# A nanobody against a DUF1868 domain-containing protein

This site on a DUF1868 domain-containing protein posed a problem of mixed chemistry. Built largely from loops, it placed nonpolar side chains among acidic residues, basic residues and exposed backbone. A binder had to cover the greasy patches while replacing the hydrogen bonds that their polar neighbours would otherwise make with water.

Target sequence: MKNLTKIKFKENGEFNHFPGNTVVANLYTKQDLMEVVDIIQSRYRELPFIDKFTLTPRNSIHMTVIELLCHENRETEFWSSNLPLDTPLQEIHDYFAKQLEIFPLLDEEIHMRITEMGKQNILVEPADEASAKRLEEIRTYVSEKAGVCFPNHDRYQFHISIGYLRIPLTEEEEEEFTKVRAELTEILLEKIPTITVNRIDYTVFEDMRQFVPYHEKFK

Starting nanobody (VHH): EVQLVESGGGLVQPGGSLTLSCAASGFTDDNPMLAWYRQAPGKKRELVAGIAYSGLTKYADSVKGRFTISRDNAKNSVYLQMNSLRAEDTAVYYCAAIEVIDDYDRTLKRYWGQGTLVTVSS

Predicted starting complex, target first:
């Protein structure tokens, strides 16, 4: 059983080289969201078991729209039907850039509603039918052009990671964590019930610290 | 209780056609990806084709253009139309349902049918 979190991070919480590509809405410039992220991460730092987490760097706060490929997970079920499993990573980056001719993919704002504070991420859903339809159109377009259709495609849960749990919690820690997350959910819903997404990009990454638009990374 | 029942296997000549069917039960509320895998003697089981509830499909390179996967969501059934069959398509074909049980680690649980033998022989 592959555990991508153990590949993404060292046991001590340092970032590993974990390169890949994905389609995301980067959100770190949204001041109202980042104020709440700061509150959440400050609360996480007070947990007795905080060293079991690696908190998401501020420049890495994003919402994945649809996952693409990562170098370290070359399984047929999580791969492109258009590319051999052993395709070199730079060739993959360039191939998807060519297949996804229209960037940024978003021509009108979409709106996401916060639903709760999950285990290590803020859970969100489209706030209205228009936003839901637009996200589905983008996901379908990317899936068809990239030849990527993961087993969770039709039931993908949108989220914004604020941390990564590297070490499993004990039952007692889970009980405490559940209470903390309930409190944080109330704060989230009070302070930022919706998030406006203005831009969605095809991005590349070298590790979990930053997701860089392909056309900014490569001229 | 998850059950997957395949049918339609058999002996066919090269260039021939065959349709595999699979009835899935126990998943009506989950909407999993349904798939066909195959395993030739002495080889690893490999994905042949997959189809999401929405109808989006994926195929192994070796079968593209020859095989077509489809599903009937009302019947919870998946089909594999196999055309232009070749000797190398000889394998036990398995219907599968694929559940992602941890999105962050991409952890899969696969439910398997019993398999149906396809033999392509002149």
């Amino acid at each position: 059983m592959k555990n991508l979190t153990k590949i993404k991070f060292k046991e001590n919480g340092e970032f590993n080289h974990f390169p890949g590509n994905t389609v995301v809405a980067n959100l770190y410039t949204k001041q109202d969201l980042m104020e709440v992220v700061d509150i959440i991460q400050s609360r996480y730092r007070e947990l007795p078991f905080i060293d079991k987490f690696t908190l998401t760097p501020r420049n890495s706060i994003h919402m994945t729209v649809i996952e693409l490929l990562c170098h370290e997970n070359r399984e047929t079920e999580f791969w492109s039907s258009n590319l051999p499993l052993d395709t070199p990573l730079q060739e993959i980056h360039d191939y998807f850039a060519k297949q996804l001719e229209i960037f940024p993919l978003l021509d009108e704002e979409i709106h996401m509603r916060i639903t709760e504070m999950g285990k290590q991420n803020i859970l969100v859903e489209p706030a209205d039918e228009a936003s839901a339809k637009r996200l589905e159109e983008i996901r379908t377009y990317v899936s068809e052009k990239a030849g990527v259709c993961f087993p969770n495609h039709d039931r993908y849960q949108f989220h914004i990671s604020i941390g990564y749990l590297r070490i499993p919690l004990t039952e007692e820690e889970e009980e405490e964590f559940t209470k903390v997350r309930a409190e944080l959910t109330e704060i989230l819903l009070e302070k930022i019930p919706t998030i406006t997404v203005n831009r969605i990009d095809y991005t590349v990454f070298e590790d979990m610290r930053q997701f860089v638009p392909y056309h900014e990374k490569f001229k | 209780e998850v059950q997957l029942v395949e049918s339609g296997g058999g002996l066919v000549q090269p260039g021939g056609s065959l349709t595999l069917s699979c009835a899935a039960s126990g998943f009506t509320d989950d909407n999993p990806m349904l798939a066909w895998y195959r395993q030739a003697p002495g080889k690893k089981r490999e994905l042949v084709a997959g189809i999401a509830y929405s109808g989006l499909t994926k195929y192994a390179d070796s079968v593209k253009g020859r095989f077509t996967i489809s599903r009937d969501n009302a019947k919870n059934s998946v089909y594999l139309q196999m055309n232009s069959l070749r000797a190398e398509d000889t394998a036990v074909y398995y219907c599968a349902a694929i559940e992602v049980i941890d999105d962050y680690d991409r952890t899969l649980k696969r439910y398997w049918g019993q398999g149906t033998l396809v033999t392509v022989s002149s």

All structures and binding outcomes here were computed, with no experimental measurements behind them. Numbering is sequential along each chain and follows no antibody scheme. Every mutation was in the binder, and each mutant was built on and compared with the best design so far, called the working design.

## L56I+Y104E

Swapped into the starting design, L56I+Y104E boosted predicted binding. In CDR2, I56 lay against target C149 and H153, as leucine had. In CDR3, Y104 had touched target N121 and H159 and hydrogen-bonded to the former, whereas E104 formed a salt bridge with target K8. The new charge pair was a plausible source of the gain, although the mutations were not tested separately. Both were carried forward.

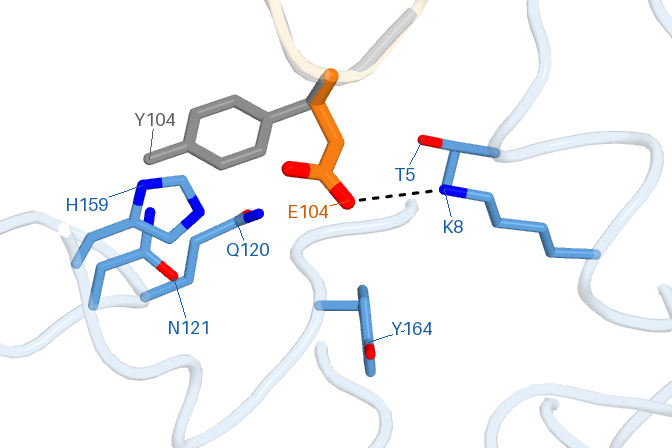
Y104E near target K8, N121 and H159, with the old side chain in gray, the new one in orange and target residues in blue. Dashes in these pictures mark polar contacts in a single prediction; the text goes by what most predictions agree on, which may be fewer bonds.

## A52I

A52I in CDR2 was expected to raise affinity. Alanine had only grazed target C149 and D154, while the larger isoleucine settled against both and against H153, probably filling spare room. Elsewhere, binder R110 gained a salt bridge with target E75, binder K58 lost its bond to the target C149 backbone, and binder L108 left target P151. A52I joined the working design.

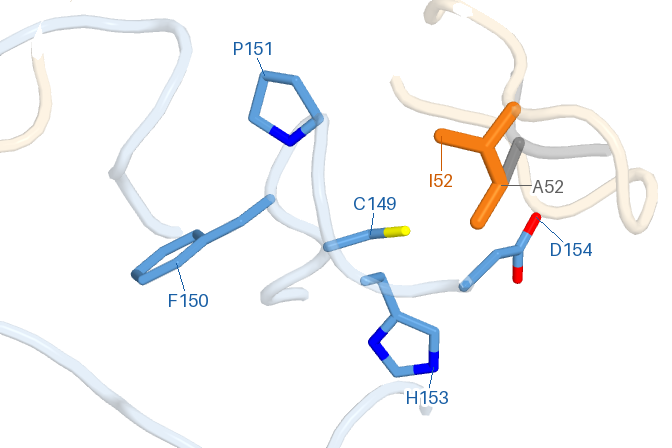
A52I beside target C149, H153 and D154.

## I98V

The affinity prediction for I98V showed no real departure from the working design. This CDR3 isoleucine had touched target E77 and P151, and valine, one carbon smaller, retained only P151. The extra reach apparently contributed little. The working design kept I98.

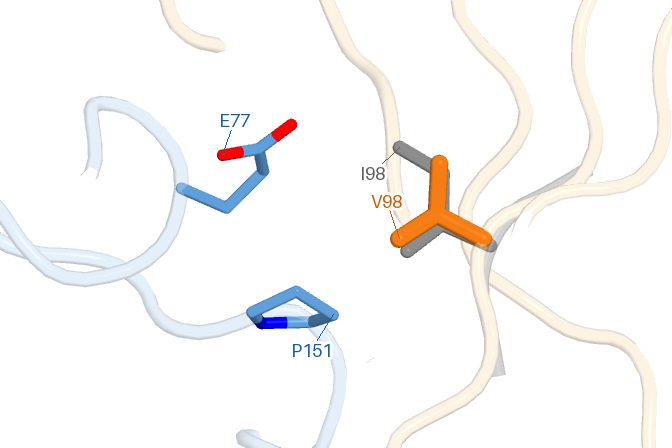
I98V with target E77 and P151.

## K58Y+D103Q+R106W

Against the working design, K58Y+D103Q+R106W was predicted to make a far poorer binder. In CDR2, Y58 rested on target T76 and S81 but lacked lysine's hydrogen bonds to the T76 and W79 backbone. In CDR3, neutral Q103 still bonded to target N152 and reached Q157, but traded a salt bridge with target R155 for a backbone hydrogen bond.

Also in CDR3, R106 had lain against target L4, F78 and F150 and bonded to the L68 backbone, whereas tryptophan engaged target E67 instead. The bridge from binder E104 to target K8 disappeared too. No single mutation could be blamed, and none was kept.

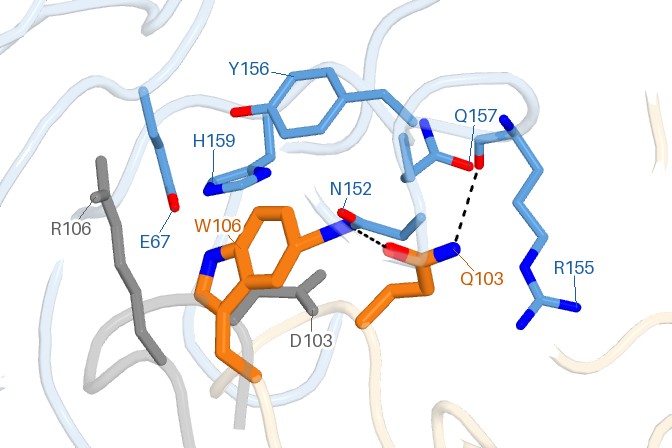
R106W and D103Q near target E67, N152, R155 and Q157, with the old binder laid onto the new pose.

## K58N+D105T

Following K58N+D105T, the nanobody was expected to bind less tightly. The shorter N58 lost lysine's bonds to the target backbone and scarcely reached the surface. In CDR3, D105 had hydrogen-bonded to the backbone of target L4 and T5 and to the T5 side chain. T105 stayed against target N3 but bonded only to L4, backbone to backbone. Either loss of polar anchoring could have mattered, and the pair was dropped.

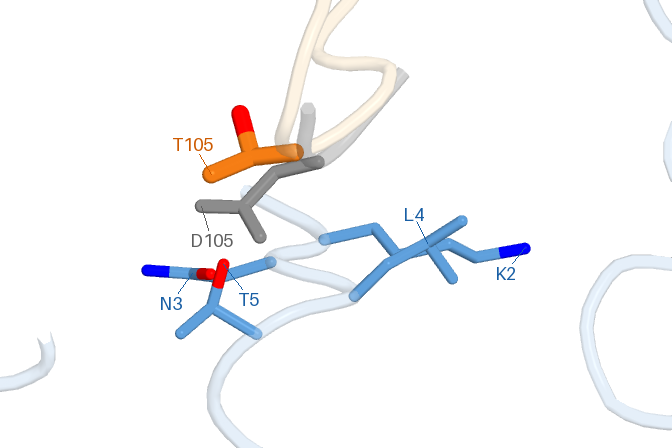
D105T beside target N3, L4 and T5.

## M33L+R106S

The M33L+R106S mutant was modelled as a much weaker binder than the working design. In CDR1, L33 preserved methionine's contact with target P151. S106, however, gave up all of arginine's contacts and merely brushed target N152, while binder V100 lost target F78. Emptying the space at 106 seemed the likelier cause, though a cost from M33L could not be excluded. Neither was retained.

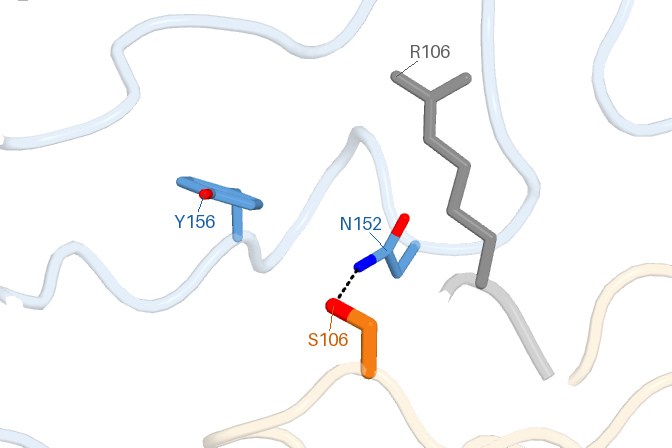
R106S with target N152 and Y156, the old binder superposed on the new pose.

## M33Q+S54K

Introduced into the working design, M33Q+S54K severely impaired predicted binding. Q33 still met target P151, now with a polar amide in place of a nonpolar side chain. In CDR2, K54 kept the backbone hydrogen bond to target D154 but lost the one from serine's hydroxyl, and no salt bridge replaced it despite the opposite charges. Binder R110 also lost target E75. These modest changes did not fully explain so large a decline, and the pair was discarded.

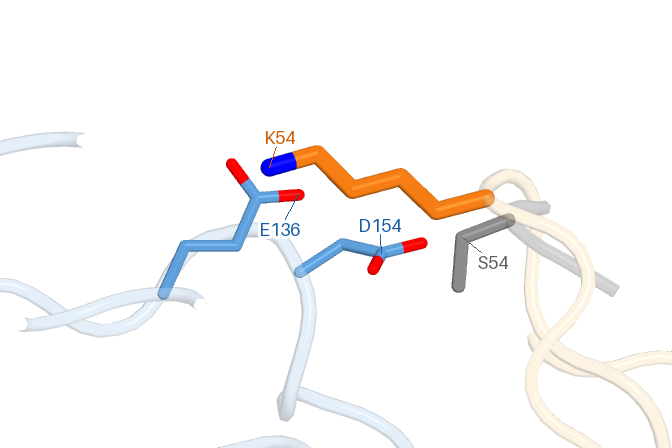
S54K with target E136 and D154.

## R106L

R106L was expected to lower affinity. Leucine preserved the packing against target L4, F78 and F150 and added E67, but its side chain could not hydrogen-bond to the L68 backbone. Binder E104 also exchanged its bridge to target K8 for a hydrogen bond to N121. Nonpolar contact apparently supplied only part of what arginine offered, and R106 stayed.

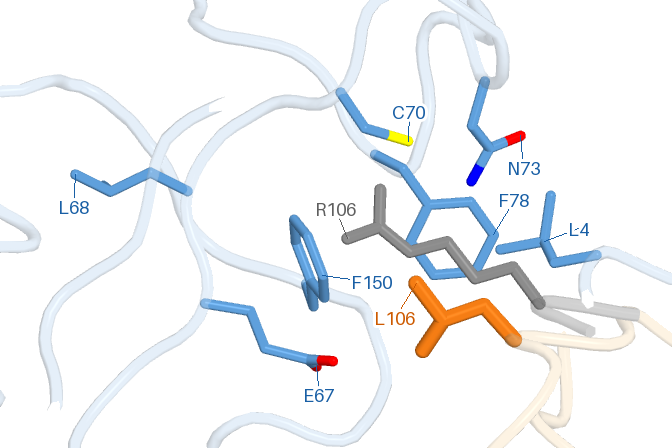
R106L among target L4, E67, L68, F78 and F150.

## P32Y+I98V+R110Y

The affinity prediction for P32Y+I98V+R110Y was an improvement over the working design. In CDR3, Y110 replaced arginine's salt bridges to target E75 and E77 with packing and a hydrogen bond to E77. V98 again touched only target P151, and CDR1 position 32 had no lasting target contact before or after.

Binder N31 gained contact with target R155 and binder K58 regained the target C149 backbone, while binder R106 lost its bond to target L68. Since I98V alone had been neutral, the gain may have come from Y110, an indirect effect of Y32, or the combination. All three were carried forward.

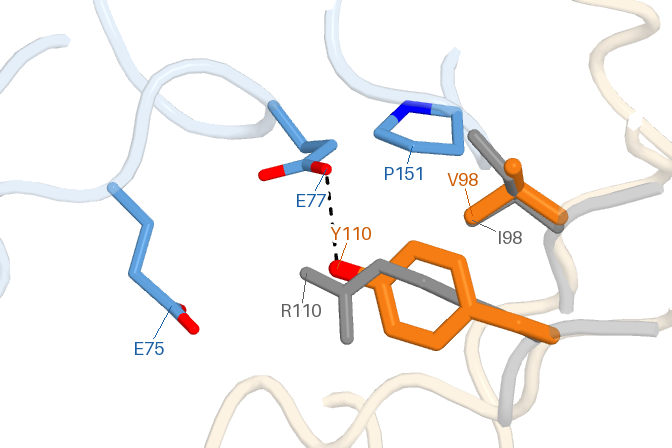
R110Y and I98V with target E75, E77 and P151.

## D105Y

D105Y was predicted to leave the nanobody a far poorer binder than the new working design. Tyrosine leaned on target L4 and T5 and bonded to the L165 backbone, but aspartate's hydrogen bonds to L4 and T5 were gone. Binder V100 and D103 also lost their links to target R155. A compact carboxylate probably suited these hydrogen-bond donors and helped to position CDR3. D105 was retained.

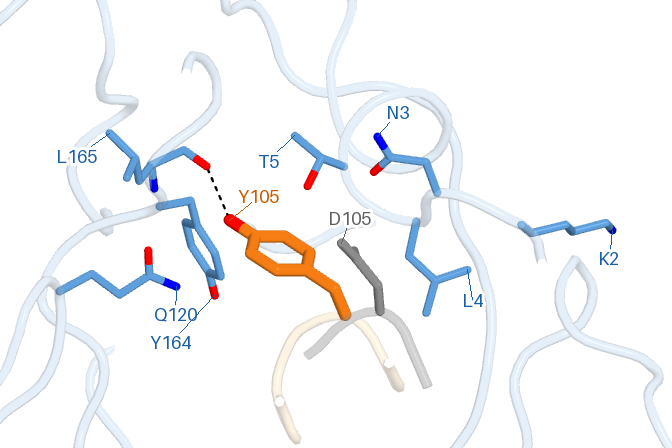
D105Y near target L4, T5 and L165.

## S54N+V100I+E104S

With S54N+V100I+E104S, the nanobody was expected to bind much less tightly. N54 still hydrogen-bonded to target D154, but no longer through its own backbone. In CDR3, the bulkier I100 kept target F78 and N152 while losing P151 and the bond to R155. S104 replaced the target K8 salt bridge with hydrogen bonds to Q120 and N121. The cost could not be divided among these changes, and all were dropped.

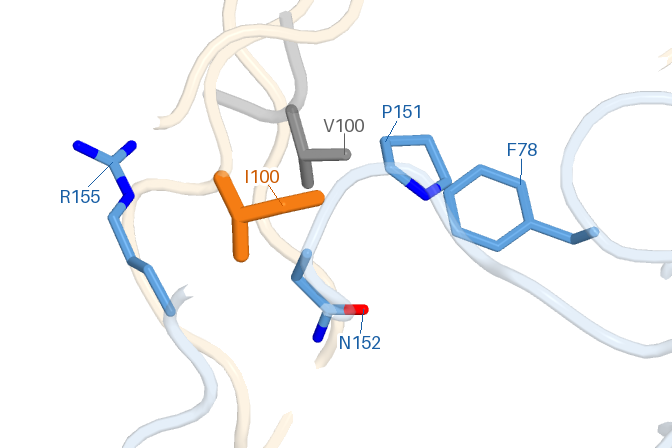
V100I among target F78, P151, N152 and R155.

## K58V

The K58V mutant was computed to be a weaker binder than the working design. Lysine had hydrogen-bonded to the backbone of target T76, E77, W79 and C149, whereas valine simply touched C149. This single mutation suggested that the site favored a long side chain delivering an amine to backbone carbonyls, consistent with the tyrosine and asparagine mutants. K58 stayed.

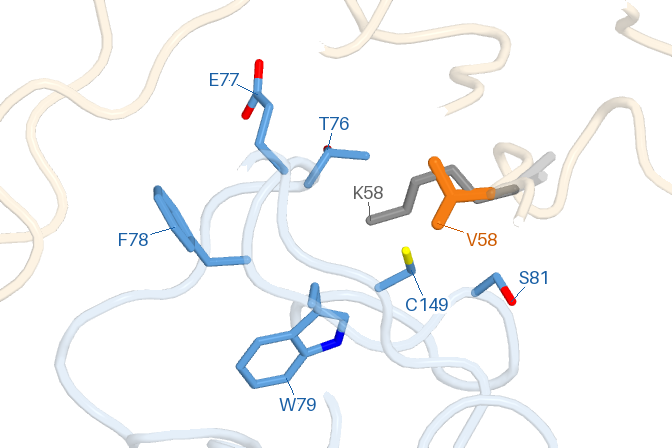
K58V with target T76, E77, W79 and C149.

## S54T+R106N

Placed in the working design, S54T+R106N sharply reduced predicted binding. T54 conserved serine's hydrogen bonds to target D154. N106 still touched target F78 and F150, but lost L4 and the hydrogen bond that arginine made to target N73 in this background. Binder framework residue K64 also separated from target S81 and N82. The contacts pointed toward R106N without isolating it, and neither mutation was kept.

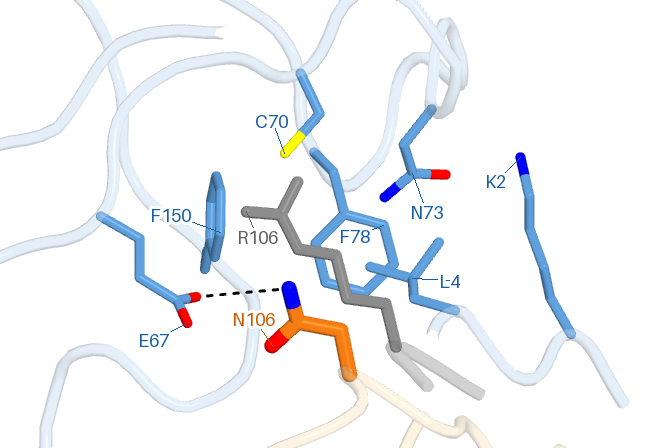
R106N near target L4, N73, F78 and F150.

## E104D

E104D was expected to lower affinity. Aspartate kept the negative charge but hydrogen-bonded to target Q120 instead of pairing with K8, probably because it was one methylene shorter. Binder K58, K64 and V100 also lost hydrogen bonds to the target. E104 remained.

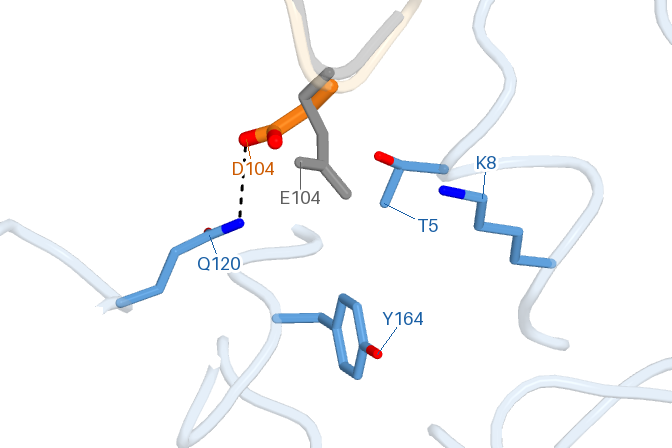
E104D with target K8 and Q120.

## R106F

The affinity prediction for R106F was a steep decline from the working design. Phenylalanine met target L4, E67, F78 and F150, as leucine had, and could not bond to N73. Binder V100 lost target F78, and binder K64 lost target S81 and N82, suggesting that the rigid ring disturbed the wider fit. New polar contacts from binder D29 and E104 apparently did not compensate, and R106 was kept.

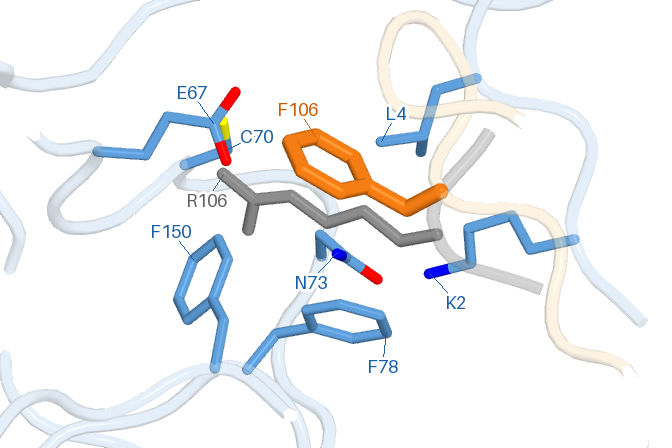
R106F among target L4, E67, N73, F78 and F150.

## Y53R+E104G

Against the working design, Y53R+E104G was predicted to give a poorer binder. In CDR2, R53 made a backbone hydrogen bond to target D154, which tyrosine had only skimmed. G104 had no side chain to pair with target K8. That loss fitted the other replacements of E104, although the effect of Y53R remained unresolved. Neither mutation was adopted.

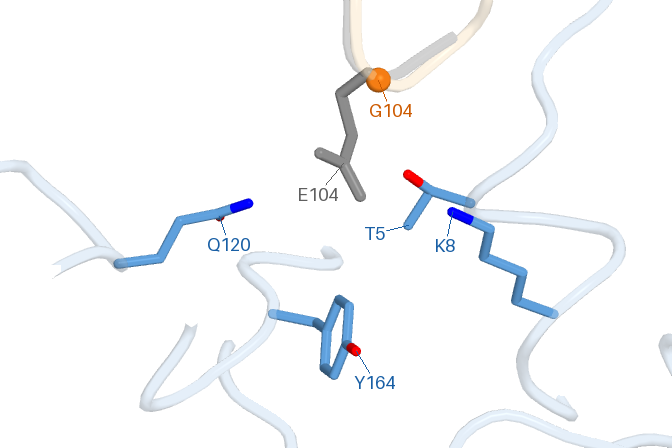
E104G near target T5, K8 and Q120.

## P32Y+A52I+L56I+I98V+Y104E+R110Y

The best design overall carried these six mutations. It was predicted to bind far better than the starting nanobody, and its interface was modelled with confidence.

Final sequence: EVQLVESGGGLVQPGGSLTLSCAASGFTDDNYMLAWYRQAPGKKRELVAGIIYSGITKYADSVKGRFTISRDNAKNSVYLQMNSLRAEDTAVYYCAAVEVIDDEDRTLKYYWGQGTLVTVSS

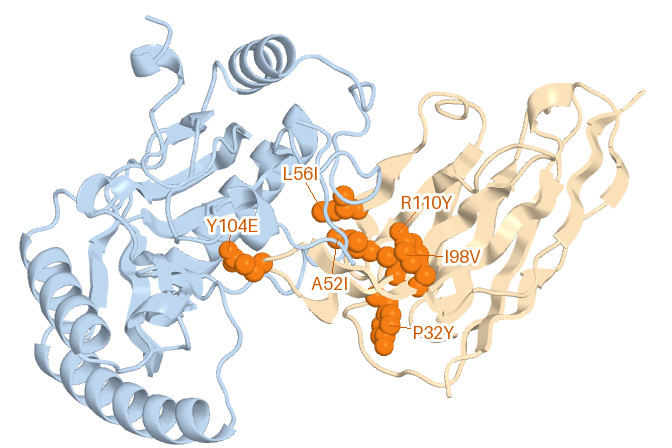
The final complex, with the target in pale blue, the binder in pale orange and side chains that differ from the start as orange spheres.

The predictions favored polar anchors of the right length: binder K58 for the backbone of target T76, E77, W79 and C149, binder E104 for target K8, and binder D105 for target L4 and T5. At binder 106 they favored arginine, which combined packing on target L4, F78 and F150 with a hydrogen-bonding tip. Every mutant that replaced it fared worse.

Around those anchors, they favored isoleucine over alanine at binder 52, facing the target loop from C149 to D154, and accepted isoleucine or valine at 98. Binder Y32, I56 and Y110 were supported only in combinations, just as M33, S54 and V100 were challenged only in combinations. The changes to avoid were shortening the anchors, even with the charge preserved, and trading their hydrogen bonds for aromatic or aliphatic packing.